Designing a small binder for a bacterial SmtB repressor homolog

The binder covers a long, mostly helical surface on its target, a bacterial homolog of the transcriptional repressor SmtB. Leucines, alanines and aromatic rings make up much of this surface, with charged side chains scattered among them.

The target sequence is: MLVALADPTRRTIFEALPQGPRSVGELSAISGVSSSAVSQHLKVLREARLVMMRAAGNRRLYSLDPRGLADARDYLEQFWPSAIAAYSAALSTASADMADGES

The starting binder, 86 residues long, is: SERERNRKEAARLLAEAKDLEDRFKAGAERFKGSPELAKVIKGLILFLQILQSFIPVFGEDDGRFLEKMAPILDVLSDLVDELEAQ

This is the structural model for those sequences.
């Protein structure tokens, strides 16, 4: 789900949506990539349930998806206990390697 | 108001997350000879980048989110302090 936000261009597109719904053309102007690329990024964000599309007359407008936002909040709140454990182990190994290399 | 307090706290946490991201990036450069540590640091950087994307989304309307994120950033501050002491 949040792997969808590992791409910097996709993050730029995502970050443009809290201000209000946007069309592909608006997102293309904001992100600096083509409308075709924006549509591909939006597809990934929609599949991750971070973004939803709504028709407004002839326009398709993209906005934040409340379902994916709830999932994202859960991830962010629960992420780091395992990350701290991984960090502590990796730092211990790196410190031992540096001591060996210096001797 | 609650919304204004949340807005101020969100701005504070956003600035803190950006500072931590920069400091972990410097740490990743120092430790690129340690692949497992560098990989974990990159994951922390990604977490901080994602958090920065979501603080504007949740922050004004979800004070509980901000309350949950503040201690996480405090712990990450301790971790980057430890890294910088190496």
């Amino acid at each position: 789900m949040l792997v969808a936000l590992a791409d910097p261009t996709r993050r730029t597109i995502f970050e443009a949506l809290p201000q209000g719904p946007r069309s592909v053309g608006e997102l293309s102007a904001i992100s600096g990539v083509s409308s075709s690329a924006v549509s591909q990024h939006l597809k990934v964000l929609r599949e991750a349930r971070l973004v939803m599309m709504r028709a407004a007359g002839n326009r398709r407008l993209y906005s934040l998806d409340p379902r994916g936002l709830a999932d994202a909040r859960d991830y962010l709140e629960q992420f780091w206990p395992s990350a701290i454990a991984a960090y502590s182990a990796a730092l211990s190994t790196a410190s031992a390697d540096m001591a060996d290399g210096e001797s | 108001s609650e919304r204004e307090r949340n807005r101020k706290e969100a701005a504070r946490l956003l600035a803190e997350a950006k500072d931590l991201e920069d400091r972990f990036k410097a740490g990743a450069e120092r430790f690129k000879g340690s692949p497992e540590l560098a990989k974990v640091i990159k994951g922390l950087i990604l977490f901080l980048q994602i958090l920065q994307s979501f603080i504007p989304v949740f922050g004004e309307d979800d004070g509980r989110f901000l309350e949950k994120m503040a201690p996480i950033l405090d712990v990450l501050s301790d971790l980057v302090d430890e890294l910088e002491a190496q």

All structures and binding effects described here come from computation, and none is a laboratory measurement. Each step makes two swaps in the parent sequence, meaning the best binder so far, so an outcome belongs to the pair.

Is Q49E with F54M an upgrade or a downgrade, given that binder Gln49 touches target Arg11 and binder Phe54 sits among target Leu2, Leu5, Phe14, Leu69, Ala72 and Leu76? Neither; the prediction is a sideways move, and the parent sequence stays. The glutamate forms a salt bridge with Arg11, while the methionine keeps only Phe14, Ala72 and Leu76. Better charge pairing may offset thinner packing.

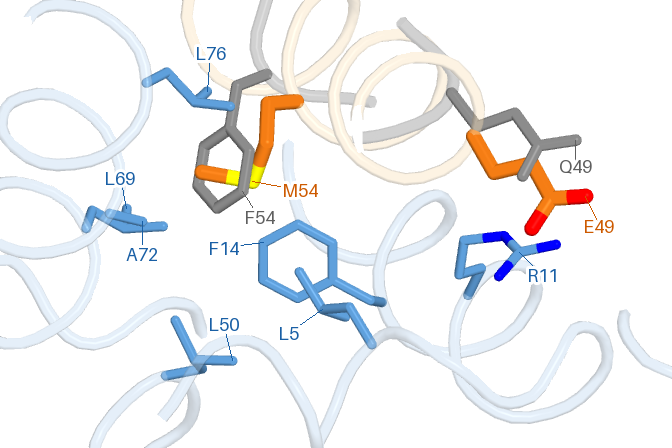
F54M and Q49E appear near target Arg11, Phe14 and Leu76, with old side chains gray, new ones orange and target residues blue. These views use one predicted model apiece and draw its polar contacts as dashes; the text follows the consensus of the predictions, so the two can differ.

Binder Gly43 has no steady contact, and binder Leu79 meets target Tyr87 through packing and a backbone hydrogen bond. After G43V and L79V, does predicted binding go down? No, it stays level, and neither swap is kept. Val43 reaches target Phe79, and Val79 retains both links to Tyr87, suggesting that a smaller aliphatic residue suffices there.

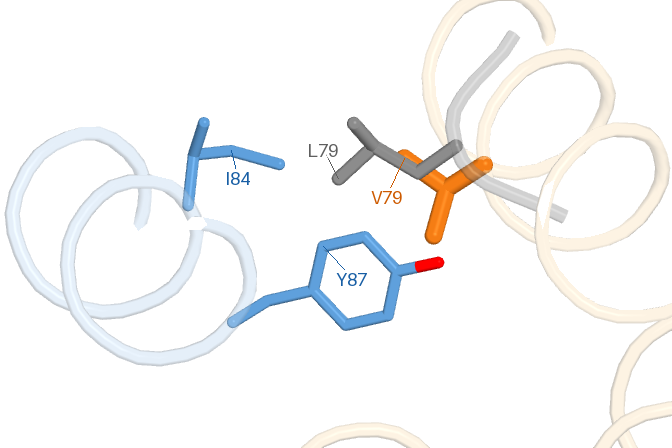
L79V is shown beside target Ile84 and Tyr87.

Would S34Y and P56R make a stronger or weaker binder, when its loop residue Ser34 only grazes target Ala94 and its Pro56 has no steady partner? Much stronger, by prediction, and this becomes the parent sequence. Tyr34 lies against target Ala94 and Met98, and Arg56 forms a salt bridge with target Glu15. Both additions plausibly help, and removing a proline may also steady the binder's second helix.

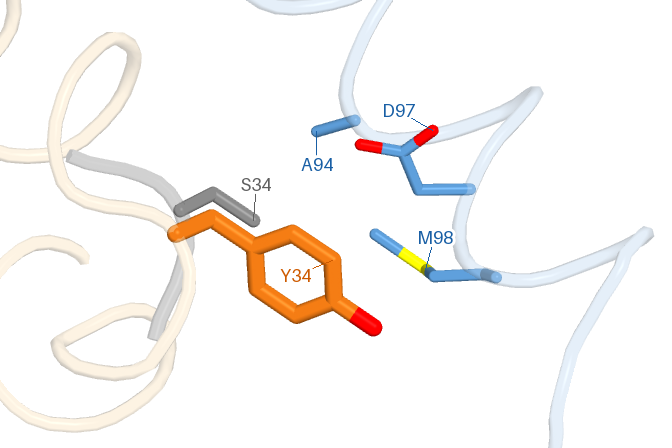
S34Y is shown with target Ala94, Asp97 and Met98.

Binder Phe47 rests on target Leu76, Phe79 and Trp80, and binder Val57 on target Phe14, Glu15 and Pro18. What is the call on F47V with V57F: keep, cut or indifferent? Cut; modelled binding worsens sharply. Val47 holds only Leu76, while Phe57 trades Phe14 for target Leu64. The new ring may be too bulky for its site, though the pair leaves the cause open.

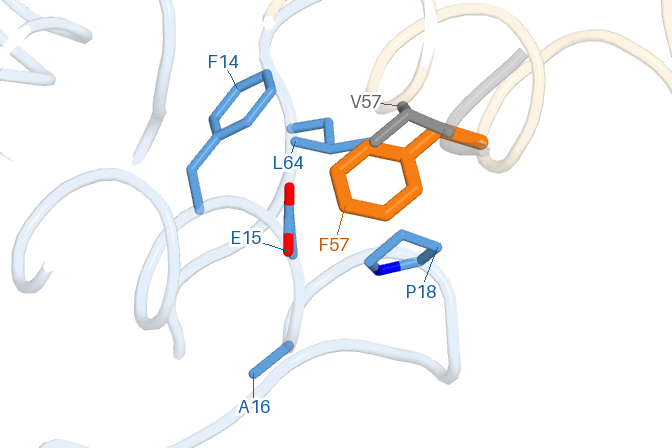
V57F is shown among target Phe14, Glu15, Pro18 and Leu64.

Do I50T and I72T raise, lower or preserve binding, where binder Ile50 touches target Leu2 and Leu5 and binder Ile72 touches target Trp80? They lower it in the model and are dropped. Thr50 contacts target Leu2 and Leu76, and Thr72 adds a hydrogen bond to Trp80. That bond probably cannot repay placing smaller, polar groups against greasy surfaces.

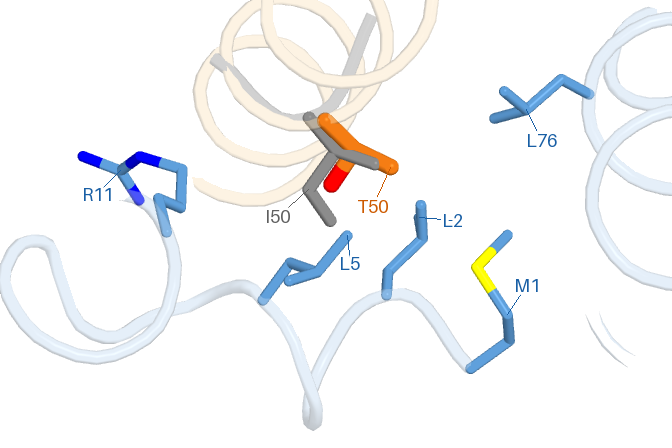
I50T is shown near target Leu2, Leu5 and Leu76.

Binder Leu37 lies on target Ala90, Leu91 and Ala94, and binder Leu44 on target Tyr87. Compared with the parent sequence, do L37V and L44V improve binding? No, predicted binding declines. Val37 now meets target Ala94 and Met98, Val44 stays on Tyr87, and the binder shifts position. Valine's shorter reach and poorer fit to a helix may both contribute.

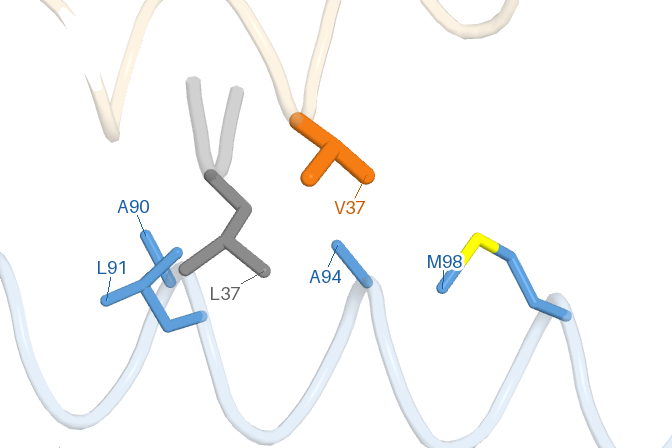
L37V is shown with target Ala90, Leu91, Ala94 and Met98.

Binder Ser53 touches target Phe14 and hydrogen-bonds to Glu15, while binder Phe58 leans on target Leu69 and Arg73. Is S53Q with F58Y an upgrade or a downgrade? A predicted downgrade. Gln53 keeps serine's partners and adds a hydrogen bond to the backbone of target Arg11; Tyr58 leaves Arg73 and lies on target Phe14, Gly68 and Leu69. These contacts do not readily explain the decline.

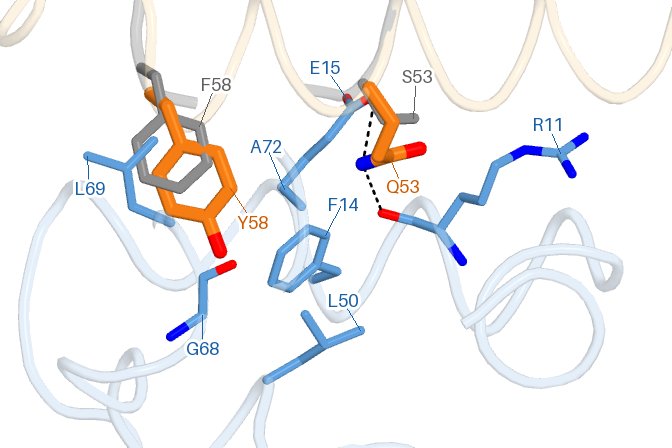
S53Q and F58Y are shown with target Arg11, Phe14, Glu15, Gly68 and Leu69.

Does binding go down after V40Q and G43R, which replace a valine lying on target Ala86 and Tyr87 and a glycine without steady contacts? No, it is predicted to go up instead, and both swaps join the parent sequence. Gln40 keeps valine's partners, Arg43 lies along target Phe79 and Ala83, and binder Phe24, Leu37 and Ile41 close around Tyr87. Fuller packing of that ring may account for the gain.

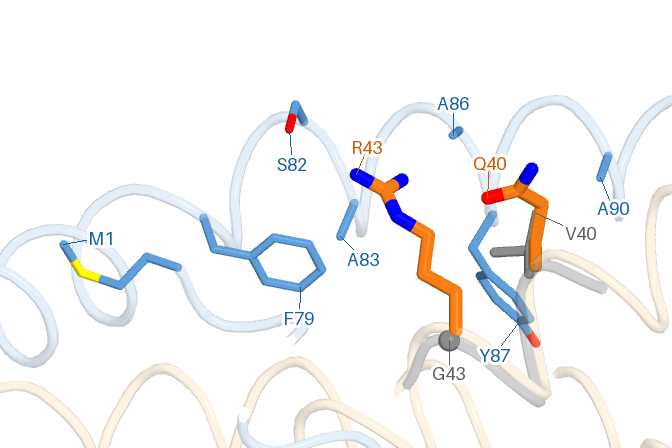
V40Q and G43R are shown with target Phe79, Ala83, Ala86 and Tyr87.

Binder Ser53 hydrogen-bonds to target Glu15, and binder Leu79 now touches target Ile84 as well as Tyr87. Would S53A and L79F give a stronger or weaker binder? Far weaker, the model says. Ala53 touches target Arg11, Phe14 and Glu15 but cannot make the hydrogen bond, while the new phenylalanine keeps leucine's contacts. The missing hydroxyl, the added bulk or both could be responsible.

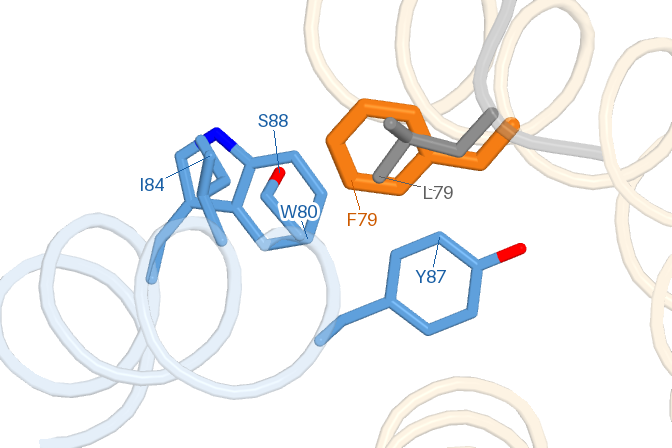
L79F is shown near target Trp80, Ile84, Tyr87 and Ser88.

Keep, cut or indifferent on F31G with R64K, where binder Phe31 touches target Met98 and binder Arg64 has no lasting contact? Cut; computed binding is far worse. The variant cannot be placed reliably on the target, so its contacts are unknown. Replacing a large ring with flexible glycine may loosen the binder's first helix.

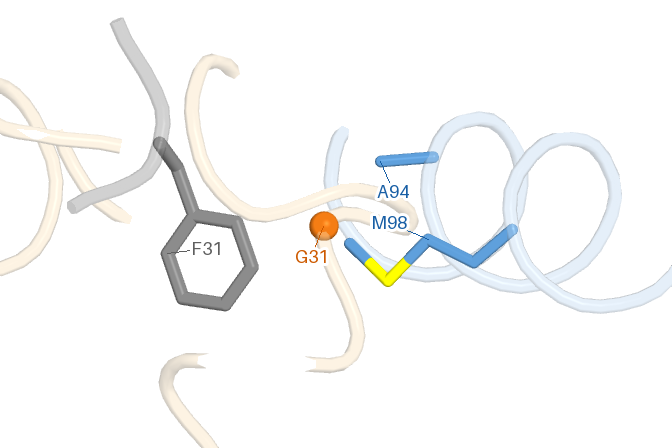
F31G is shown near target Ala94 and Met98, with the variant overlaid on the parent's pose.

Binder Gln49 hydrogen-bonds to target Arg11, and binder Gln86 touches target Leu91 and hydrogen-bonds to Ser95. Do Q49Y and Q86V raise, lower or preserve binding? They are expected to lower it. Tyr49 still rests on Arg11, and Val86 meets target Leu91 and Met98, but both hydrogen bonds disappear. Their loss may outweigh a new one between binder Tyr34 and target Asp97.

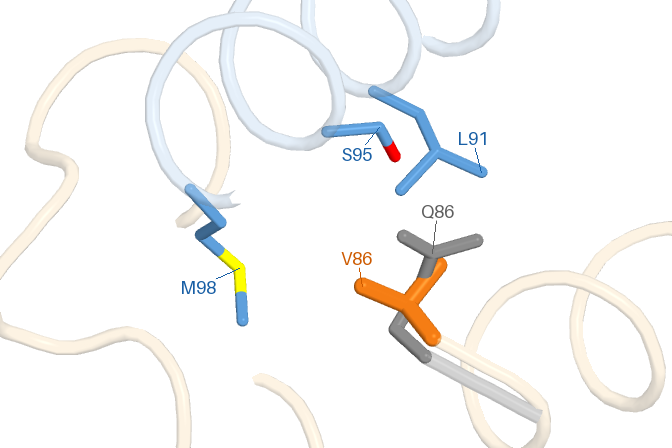
Q86V is shown beside target Leu91, Ser95 and Met98.

Binder Phe54 nestles among target Leu2, Leu5, Phe14, Ala72, Arg73 and Leu76, and binder Leu79 against target Ile84 and Tyr87. Does F54V with L79F improve on the parent sequence? No, modelled binding declines. Val54 reaches only Ala72 and Leu76, while position 79 keeps its partners. Valine probably underfills the hydrophobic pocket, although L79F may share the blame.

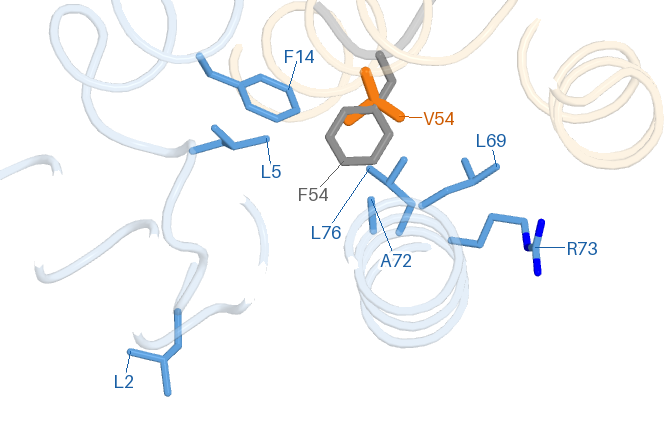
F54V is shown among target Leu2, Leu5, Phe14, Ala72 and Leu76.

Is F65K with L79Y an upgrade or a downgrade, when binder Phe65 covers target Arg73, Leu76 and Glu77 and binder Leu79 touches target Ile84 and Tyr87? A downgrade, by prediction. Lys65 retains only Arg73, bringing like charges together, and Tyr79 keeps leucine's contacts. Repulsion and lost packing at position 65 offer a likely explanation.

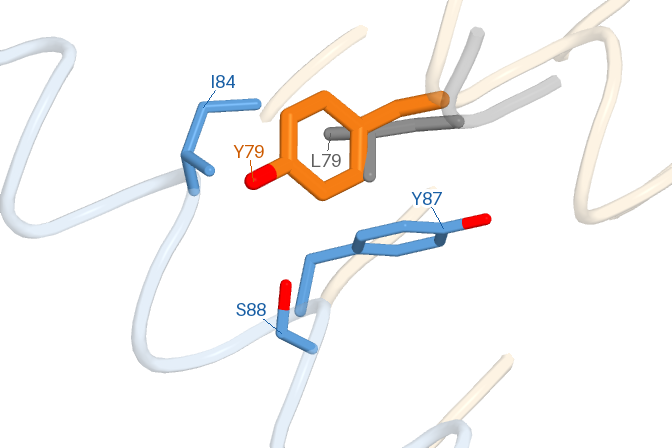
L79Y is shown with target Ile84, Tyr87 and Ser88.

Does binding go down after F65N and E82F, which remove that same ring from target Arg73, Leu76 and Glu77 and a glutamate from target Leu91? Yes, predicted binding falls steeply. Asn65 hydrogen-bonds to Arg73 but leaves Leu76 and Glu77, and Phe82 hardly reaches Leu91. With no repulsion introduced at 65 this time, the ring's packing itself seems valuable, though neither step isolates it.

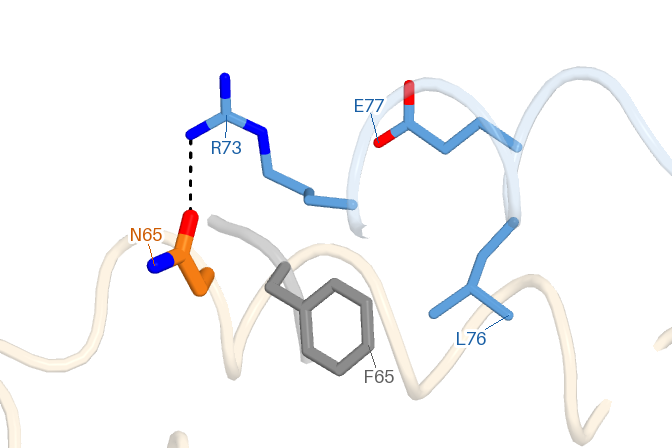
F65N is shown beside target Arg73, Leu76 and Glu77.

Binder Lys68 forms a salt bridge with target Glu77, and the binder's own Leu76 touches target Trp80. Would K68H and L76S make it stronger or weaker? Neither; it is modelled as comparable, and the parent sequence stands. His68 loses the bridge and merely brushes target Arg73, while Ser76 still meets Trp80. Both positions appear tolerant.

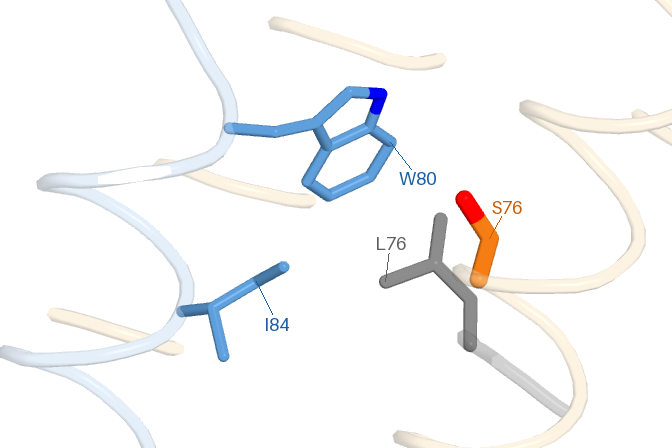
Binder swap L76S is shown with target Trp80 and Ile84.

What is the call on R43V with V75L, given that binder Arg43 lies on target Phe79 and Ala83 and binder Val75 on target Ile84? Indifferent; predicted binding is flat, and neither swap carries forward. Val43 only skims Phe79, while Leu75 keeps Ile84, which binder Leu76 now also touches. Either the arginine matters little or the packing around Ile84 compensates.

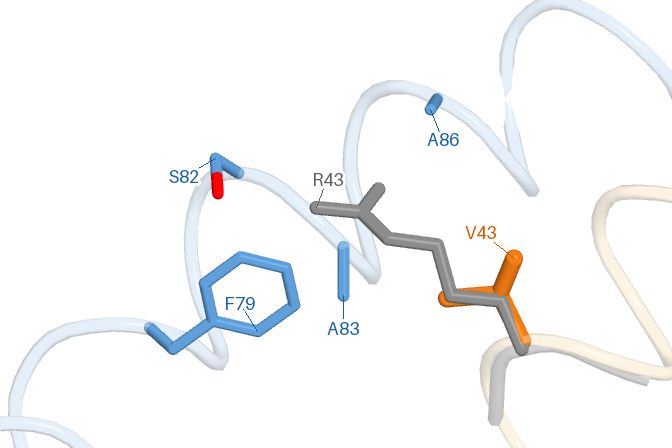
R43V is shown near target Phe79, Ser82, Ala83 and Ala86.

Binder Phe58 leans on target Arg73, and binder Val75 on target Ile84. Do F58E and V75S raise, lower or preserve binding? They lower it greatly in the prediction. Glu58 forms a salt bridge with Arg73, but Ser75 loses steady contact and the binder shifts, bringing its first helix against target Glu77, Trp80 and Ile84. Hydrophobic residues at these positions may help hold the original orientation.

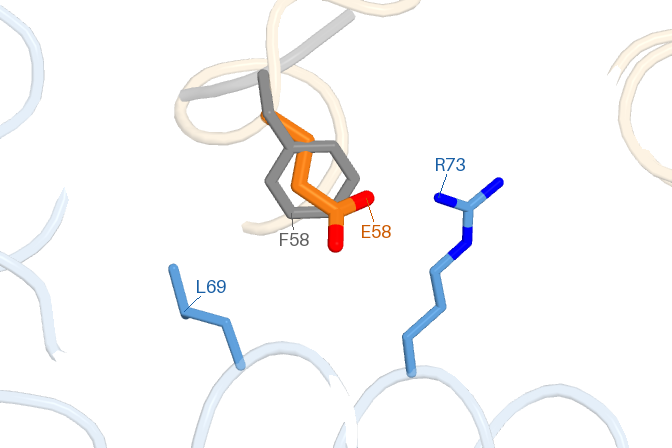
F58E is shown with target Leu69 and Arg73.

Binder Leu51 touches target Leu76, and binder Ser53 sits against target Phe14 and Glu15. Do L51A and S53Y improve on the parent sequence? No, computed binding declines severely. Ala51 scarcely reaches Leu76, Tyr53 loses the hydrogen bond to Glu15, and binder Val57 comes away from Phe14 and Glu15. The tyrosine may wedge the surfaces apart while the alanine leaves a gap.

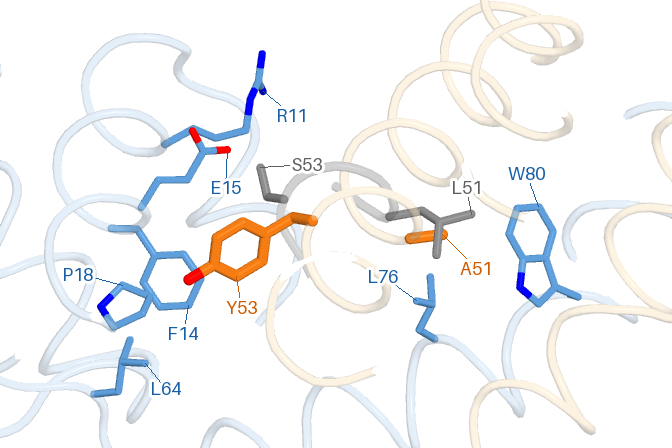
S53Y and L51A are shown with target Phe14, Glu15, Leu76 and Trp80.

Binder Phe47 contacts target Leu2, Leu76, Phe79 and Trp80, and binder Phe58 contacts target Arg73. Is F47G with F58I an upgrade or a downgrade? A predicted upgrade, and the new parent sequence. Gly47 makes only glancing contact, but binder Leu48 and Met69 now reach Trp80. Ile58 keeps Arg73 and, along with binder Phe54, gains target Leu69. Removing the rings may let neighbors settle closer. This also suggests that the loss with F47V and V57F was not simply due to the missing ring at 47.

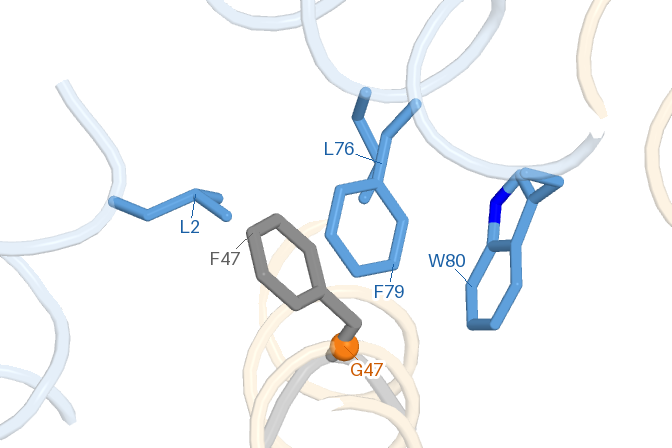
F47G is shown with target Leu2, Leu76, Phe79 and Trp80.

Which design comes out best overall? The one carrying S34Y, V40Q, G43R, F47G, P56R and F58I. It is predicted to bind far better than the start, and its interface is modelled with confidence.

Its sequence is: SERERNRKEAARLLAEAKDLEDRFKAGAERFKGYPELAKQIKRLILGLQILQSFIRVIGEDDGRFLEKMAPILDVLSDLVDELEAQ

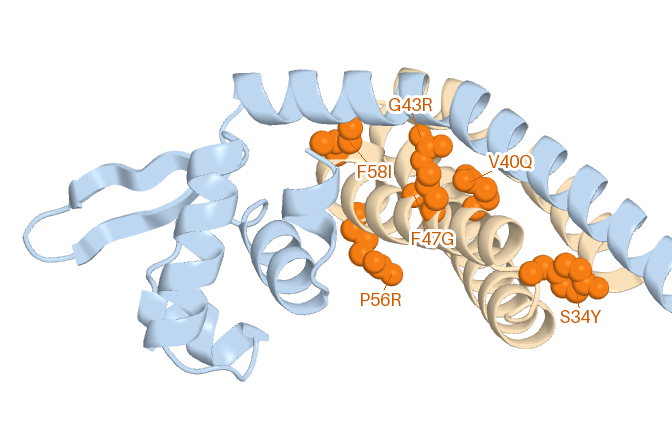
The final complex shows the target in pale blue and the binder in pale orange, with side chains that differ from the start as orange spheres.

So what does this target want from a binder? With the caution that every swap has a partner, the predictions favor broad hydrophobic contact from the binder's second and third helices. Binder Ile50, Leu51 and a large nonpolar residue at 54 cover the patch around target Leu5, Phe14 and Leu76. Binder Val57 and Ile58 meet target Leu69, binder Phe65 covers target Arg73, and binder Leu48, Met69 and Ile72 surround target Trp80. Farther along, binder Leu37, Leu44 and an aliphatic residue at 79 enclose target Tyr87, while rings at binder 31 and 34 reach target Met98.

Among polar contacts, the predictions favor binder Ser53 and Arg56 facing target Glu15, and glutamines at binder 49 and 86 facing target Arg11 and Ser95. Binder positions 43, 68 and 76 look more forgiving, and 47 can do without a side chain when 58 is isoleucine.

What should a binder avoid? The predictions disfavor designs that replace its Ser53, put rings at 57 or 79, put glycine at 31, shorten the leucines at 37, 44 and 51, or place polar residues at 50, 58, 65, 72 or 75. On this surface, a new hydrogen bond or salt bridge seldom appears to repay lost hydrophobic packing.